# Tuning a nanobody against an Enterobacterales plasmid protein

The starting design was a 119-residue nanobody set against a plasmid protein from Enterobacterales. All structures and outcomes here were computed predictions, not assay results.

Target sequence: MKKVENSLLIMVAILILSGCKEEVKSYAWYSEHQEETYQTYKKCKEKGEGGNNCNNAYRAAVNFSNELLYPKEVSDKFTALLK

Starting nanobody, numbered sequentially: QVQLVESGGGLVQPGGSLRLSCAASGFTLSSFHNYWVRQAPGKGPEWLSHMNADGSYIKYTDSVKGRFTISRDNAKNTLYLQMNSLKPDDTAVYYCVADSYSGEFTTYWGQGTQVTVSS

Folding the sequences together gives this model.
């Protein structure tokens, strides 16, 4: 597998015709990784992307906007992102 | 077959009152943390109130303190939000949320009920 990837790095990048998707991470994973949640959903929103990875990041972002659970520094950041 | 169903929304004049209900089926509300959340056009979600699972802890966001009251009837498996002294800025879709915060991070959302406060 790695040997194929090494020899085809440029060609594989071109052949990602089906849409090279970033690894799908769970809602639970995003719930433990604030910065990754923020950056992922920001990209999803800017590109108009959907799919499971983006939906999982979205749901975690909504949770981080909860000022009743998180410090205002965190909740305000995510509330602004979700506008 | 888990479901949360909000009701009691509608059109009301400023200064008026509404009581929202959230009936749960397929699970027990008092085994979860319960929240009311609202979202208005052009705004992010606003988490209004939290009641913990056994009902011993209740918190409100500043914008609704003294005007809104969360309560729960465990026998009816139903969460309530009494809203008094309503203002145009309270116009939003209101959602109830049940969250376990344990194990697999189970969260259930209702489909929302519209509240419109206008003259």
């Amino acid at each position: 597998m790695k040997k194929v990837e090494n020899s085809l790095l440029i060609m594989v990048a071109i052949l990602i015709l089906s849409g090279c998707k970033e690894e799908v991470k769970s809602y639970a994973w995003y719930s433990e990784h604030q910065e990754e949640t923020y950056q992922t959903y920001k990209k999803c929103k800017e590109k108009g992307e959907g799919g499971n990875n983006c939906n999982n990041a979205y749901r975690a972002a909504v949770n981080f906007s909860n000022e009743l659970l998180y410090p205002k520094e965190v909740s305000d950041k995510f509330t602004a992102l979700l506008k | 077959q888990v479901q949360l169903v909000e009701s009691g929304g509608g059109l009301v004049q400023p200064g008026g009152s509404l009581r929202l209900s959230c009936a749960a089926s397929g699970f027990t509300l008092s085994s979860f943390h319960n929240y009311w959340v609202r979202q208005a056009p052009g705004k992010g979600p606003e988490w209004l109130s939290h009641m913990n699972a056994d009902g011993s802890y209740i918190k409100y966001t500043d914008s609704v303190k003294g005007r809104f009251t969360i309560s729960r009837d465990n026998a009816k498996n139903t969460l309530y939000l009494q809203m008094n002294s309503l203002k145009p800025d309270d116009t939003a879709v209101y959602y109830c949320v049940a969250d376990s915060y344990s194990g697999e991070f189970t969260t259930y959302w209702g489909q929302g009920t519209q509240v419109t406060v206008s003259s």

The framework supplied much of the initial interface. Binder P45 rested on target L82, W109 on target V62, and W47 on target V62, N66 and L68. Binder W47 and T61 hydrogen-bonded to target S65 and E67, respectively. From CDR2, K59 lay against target L68; from CDR3, Y101 met target L69, and F105 covered helical target residues Y27 and A28.

Each candidate carried binder mutations and was compared with its parent, the best design so far.

## 1. Y35R and D99E

Y35R with D99E was strongly disfavored by the calculation. Y35 in CDR1 had grazed target N66 and L69, and D99 in CDR3 had grazed target N63. The candidate had no reliable pose, though a charged arginine may suit that leucine-bearing loop poorly.

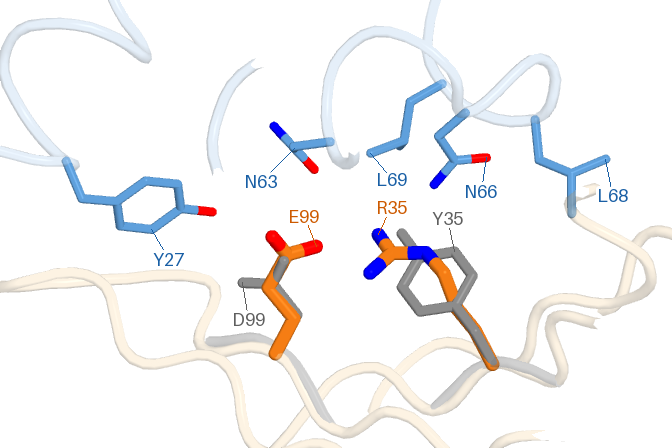
Y35R and D99E on the parent's pose near target N63, N66 and L69, with old side chains gray, new ones orange and target residues blue. The close-ups each come from a single predicted structure, whose polar contacts are dashed; the text counts only contacts that most of the models share.

## 2. Y35L and F105S

Y35L plus F105S gave a poorer predicted binder, with no dependable placement. Both aromatic rings were gone, and the small serine probably could not replace phenylalanine's packing against target Y27 and A28.

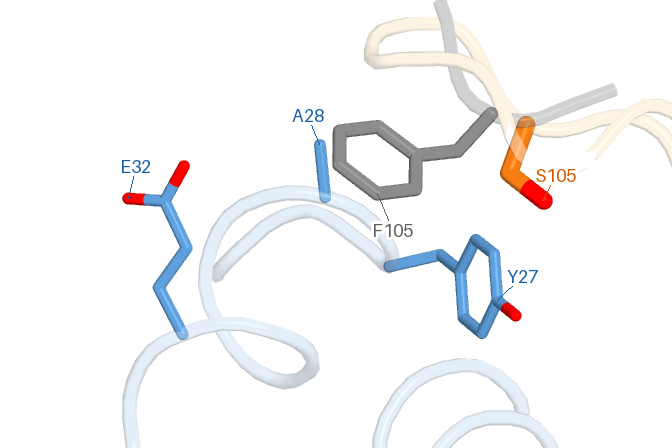
F105S beside target Y27, A28 and E32.

## 3. H50F and Y101F

H50F and Y101F together were expected to reduce affinity. H50 in CDR2 had brushed target L68, while Y101 lay on target L69. Phenylalanine usually suits leucine neighbors, so the old contacts did not explain the loss, and the new pose was uncertain.

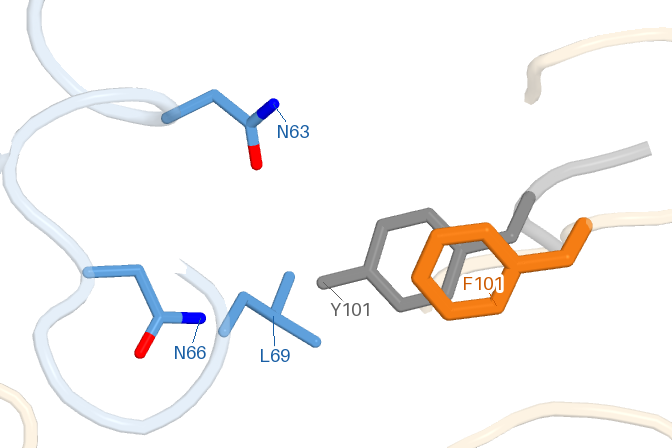
Y101F on the parent's pose, near target N63, N66 and L69.

## 4. Y35F and F105L

The calculation disfavored Y35F with F105L. Position 35 lost its hydroxyl, and an aliphatic side chain replaced the ring on target Y27 and A28. No trustworthy pose emerged to show which mattered.

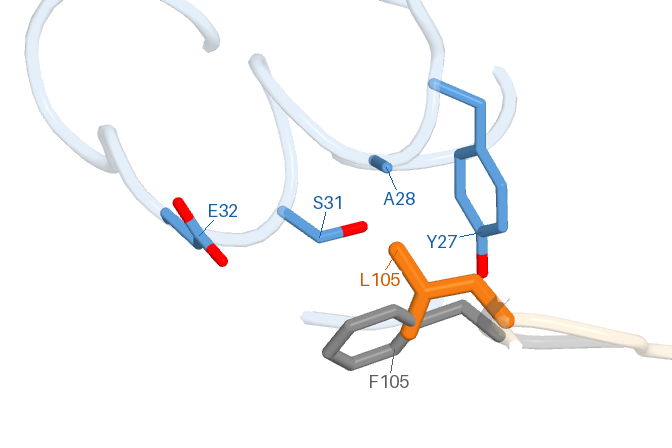
F105L on the parent's pose, near target Y27, A28, S31 and E32.

## 5. K59V and T107Q

K59V combined with T107Q made a poorer predicted binder. Valine may have been too short to reach target L68 as lysine had. T107 in CDR3 had only skimmed target Y27 and R59, and the candidate's placement was unresolved.

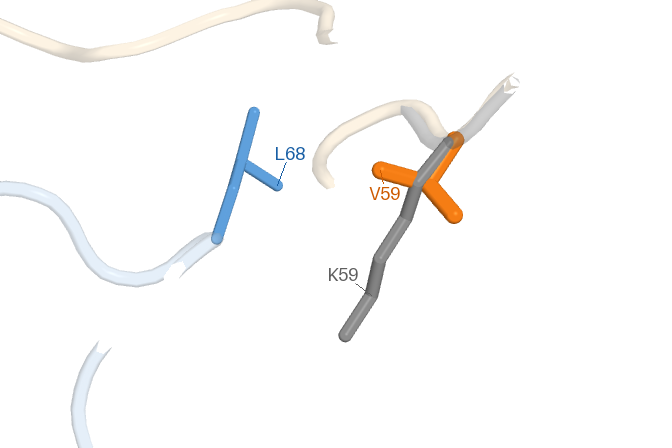
K59V on the parent's pose, beside target L68.

## 6. F105H and T107Y

F105H and T107Y were expected to enhance affinity, and this candidate became the parent. H105 traded packing on target Y27 and A28 for a backbone hydrogen bond with Y27. The larger Y107 settled against target N63, a contact threonine had not made. Either mutation could have driven the gain.

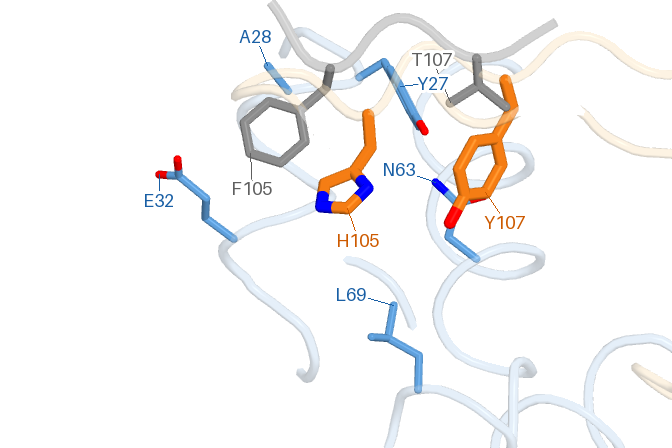
F105H and T107Y with target Y27, A28, E32, N63 and L69.

## 7. Y35W

Y35W alone was disfavored by the calculation. Tyrosine had lightly touched target N66 and L68. The bulkier indole yielded no reliable pose in this parent, leaving the cause unclear.

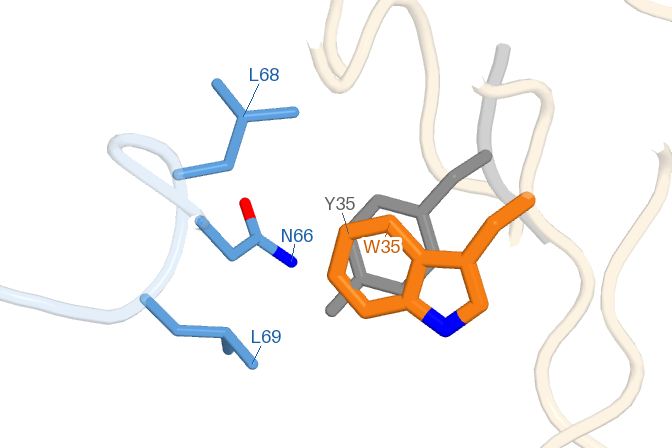
Y35W beside target N66, L68 and L69.

## 8. K59R and Y107F

Predicted affinity fell with K59R and Y107F. Arginine kept the charge but changed the shape of the residue on target L68, while phenylalanine removed a hydroxyl from the ring on target N63. Both were conservative changes, yet the complex could not be modelled with confidence.

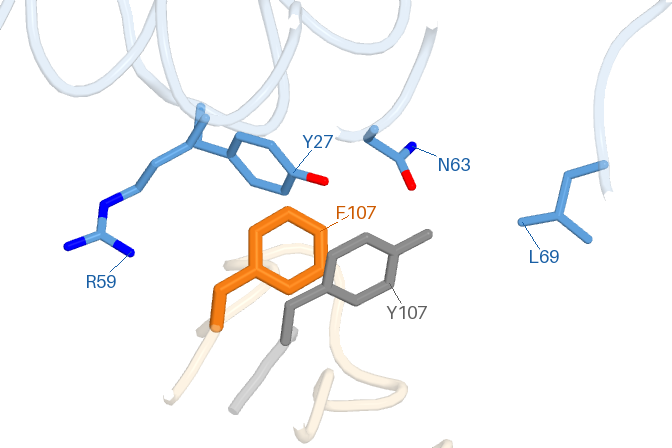
Y107F among target Y27, R59, N63 and L69.

## 9. G103K

G103K produced a better predicted binder and was carried forward. Glycine at this CDR3 position had made no consistent contact, whereas lysine just reached target E32, and binder H50 now packed against target L68. Placing a positive charge near the glutamate plausibly helped.

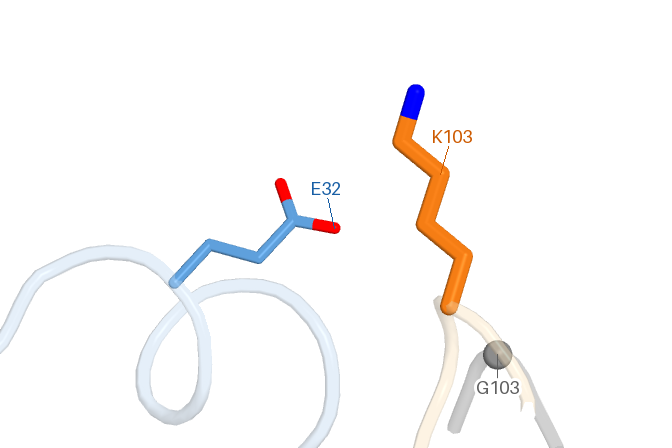
G103K next to target E32.

## 10. H105D and Y107N

H105D with Y107N was expected to reduce affinity sharply. Small polar side chains replaced the histidine bonded to target Y27 and the tyrosine resting on target N63. No credible pose remained, perhaps because too much contact surface had been removed.

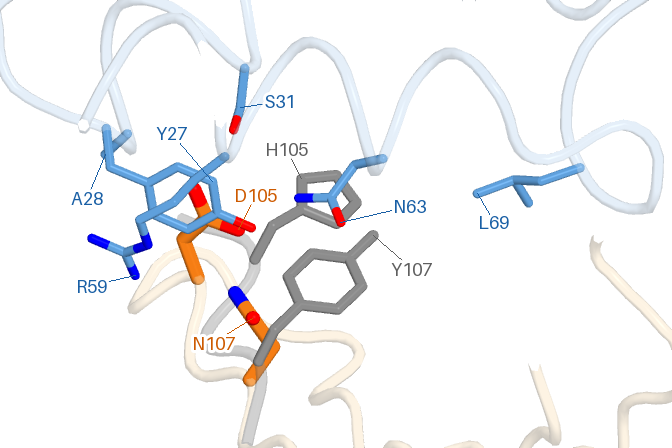
H105D and Y107N on the parent's pose, near target Y27, A28, S31, R59, N63 and L69.

## 11. Y35W and S100T

The calculation strongly favored Y35W with S100T, and both entered the parent. W35 packed against target N66, L68 and L69, which tyrosine had only grazed. Position 100 in CDR3 made no lasting contact before or after. Binder K103 now packed on target E32 and formed a salt bridge with it, and binder Q39 hydrogen-bonded to the backbone of target L82. Binder W47 and H50 stopped packing on target L68.

Y35W had been disfavored in candidate 7, so its value apparently depended on context. T100, K103 or both may have helped the loops accommodate the indole.

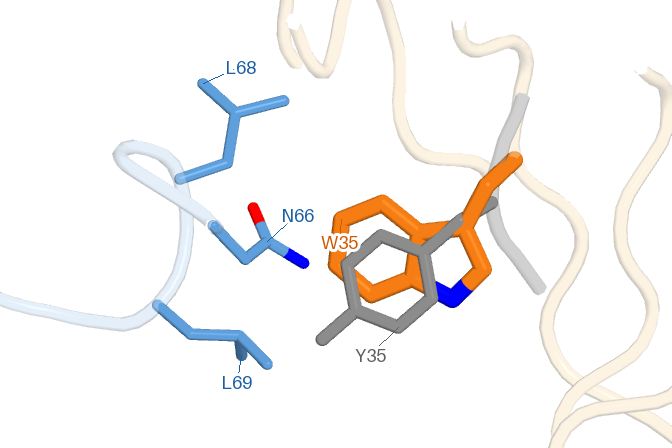
Y35W with target N66, L68 and L69.

## 12. Y101F and Y107D

Y101F plus Y107D was a much poorer predicted binder and lacked a reliable pose. Y101 had rested on target L69, and Y107 by now both packed against and hydrogen-bonded to target N63. Replacing that long ring with a short acid was probably the harsher change, although Y101F was never tested alone.

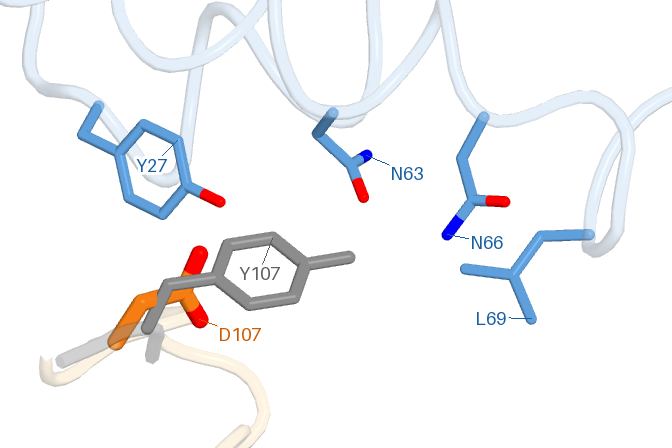
Y107D on the parent's pose, near target Y27, N63, N66 and L69.

## 13. K103G and H105Y

K103G and H105Y were heavily disfavored by the calculation. Glycine could not keep the salt bridge to target E32, and tyrosine enlarged a residue that had bonded to target Y27 and packed on target L69. The pose was uncertain, but a cost for losing lysine would agree with candidate 9.

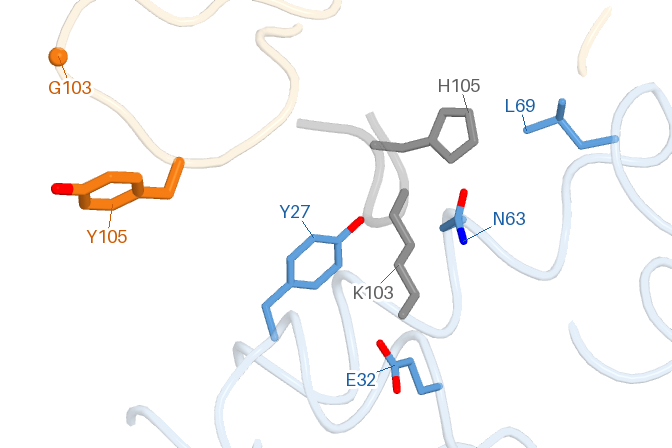
K103G and H105Y on the parent's pose, near target Y27, E32, N63 and L69.

## 14. Y107G

Y107G by itself was expected to reduce affinity greatly. Glycine lost the packing and hydrogen bond with target N63 and merely brushed target Y27. The nanobody shifted, gaining framework contacts with target Y58 and V62 but losing the bonds from binder T61 to target E67 and binder K103 to target E32. The tyrosine therefore seemed to hold the whole pose in register.

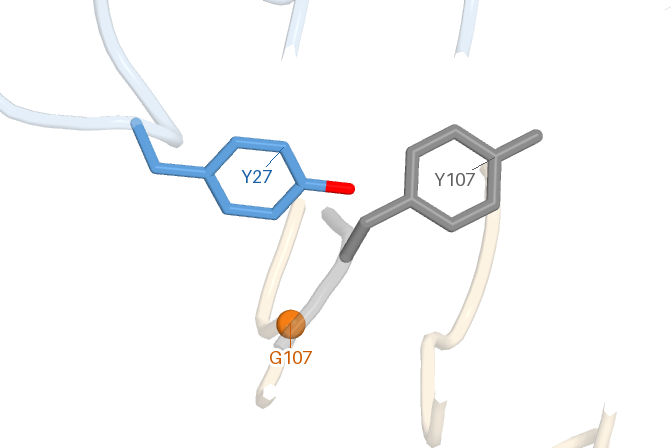
Y107G near target Y27, with the parent laid onto the new pose.

## 15. E104Q and H105R

With E104Q and H105R, the candidate was a far poorer predicted binder. E104 in CDR3 had packed on target Y27 and A28, but glutamine kept only A28. R105 made just glancing contact with target Y27 and L69. Both positions lost their backbone hydrogen bonds with Y27, and binder K103 lost its hold on target E32, suggesting a loosened loop.

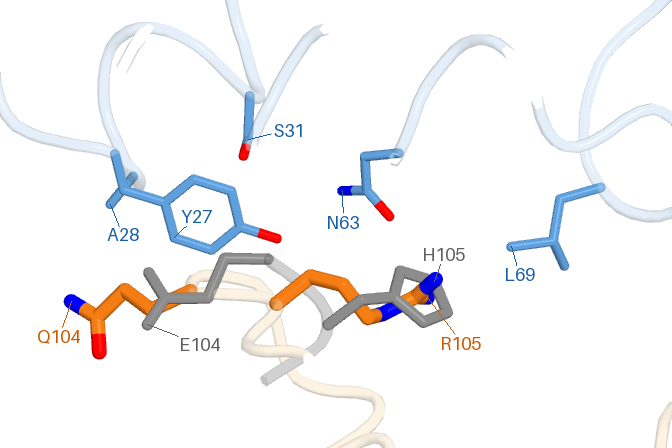
E104Q and H105R with target Y27, A28, S31, N63 and L69.

## 16. E104I and T106Y

E104I with T106Y was favored by the calculation and retained. Isoleucine gave up the backbone hydrogen bond but packed across target Y27, A28, S31 and E32. Y106 in CDR3 lay against target Y27, where threonine had made no stable contact. Binder Q39 lost its bond to target L82, and binder K103 lost its packing on target E32 but kept the salt bridge. Broader coverage of the helix probably outweighed these losses.

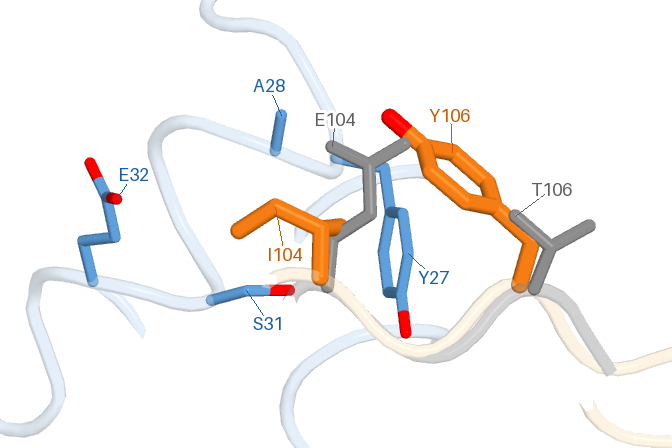
E104I and T106Y with target Y27, A28, S31 and E32.

## The resulting design

Candidate 16 was the best overall, a far better predicted binder than the start, with a confidently modelled interface. It carried Y35W, S100T, G103K, E104I, F105H, T106Y and T107Y.

Final sequence: QVQLVESGGGLVQPGGSLRLSCAASGFTLSSFHNWWVRQAPGKGPEWLSHMNADGSYIKYTDSVKGRFTISRDNAKNTLYLQMNSLKPDDTAVYYCVADTYSKIHYYYWGQGTQVTVSS

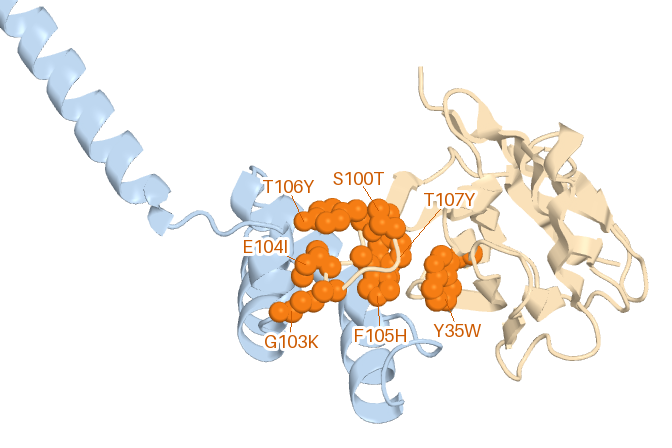
The final complex, with the target pale blue, the binder pale orange and mutated side chains as orange spheres.

## What the predictions favored

The predictions favored a CDR3 with tyrosine at 107 to pack against and hydrogen-bond to target N63, and lysine at 103 to pair with target E32. Single mutations supported both choices. Around target Y27, they favored hydrophobic I104, compact H105 and aromatic Y106, although these arrived in paired mutations.

The target loop from N66 to L69 was covered by binder W35, K59 and Y101, which offered broad rings or a long side chain. Tryptophan at 35 was favored only alongside T100 and K103. Framework residues P45, W47, T61 and W109 remained in contact but were never varied.

The clearest change to avoid was shrinking residue 107. Candidates that removed K103, replaced H105, or altered K59 or Y101 were also disfavored, though each carried another mutation that may have been responsible.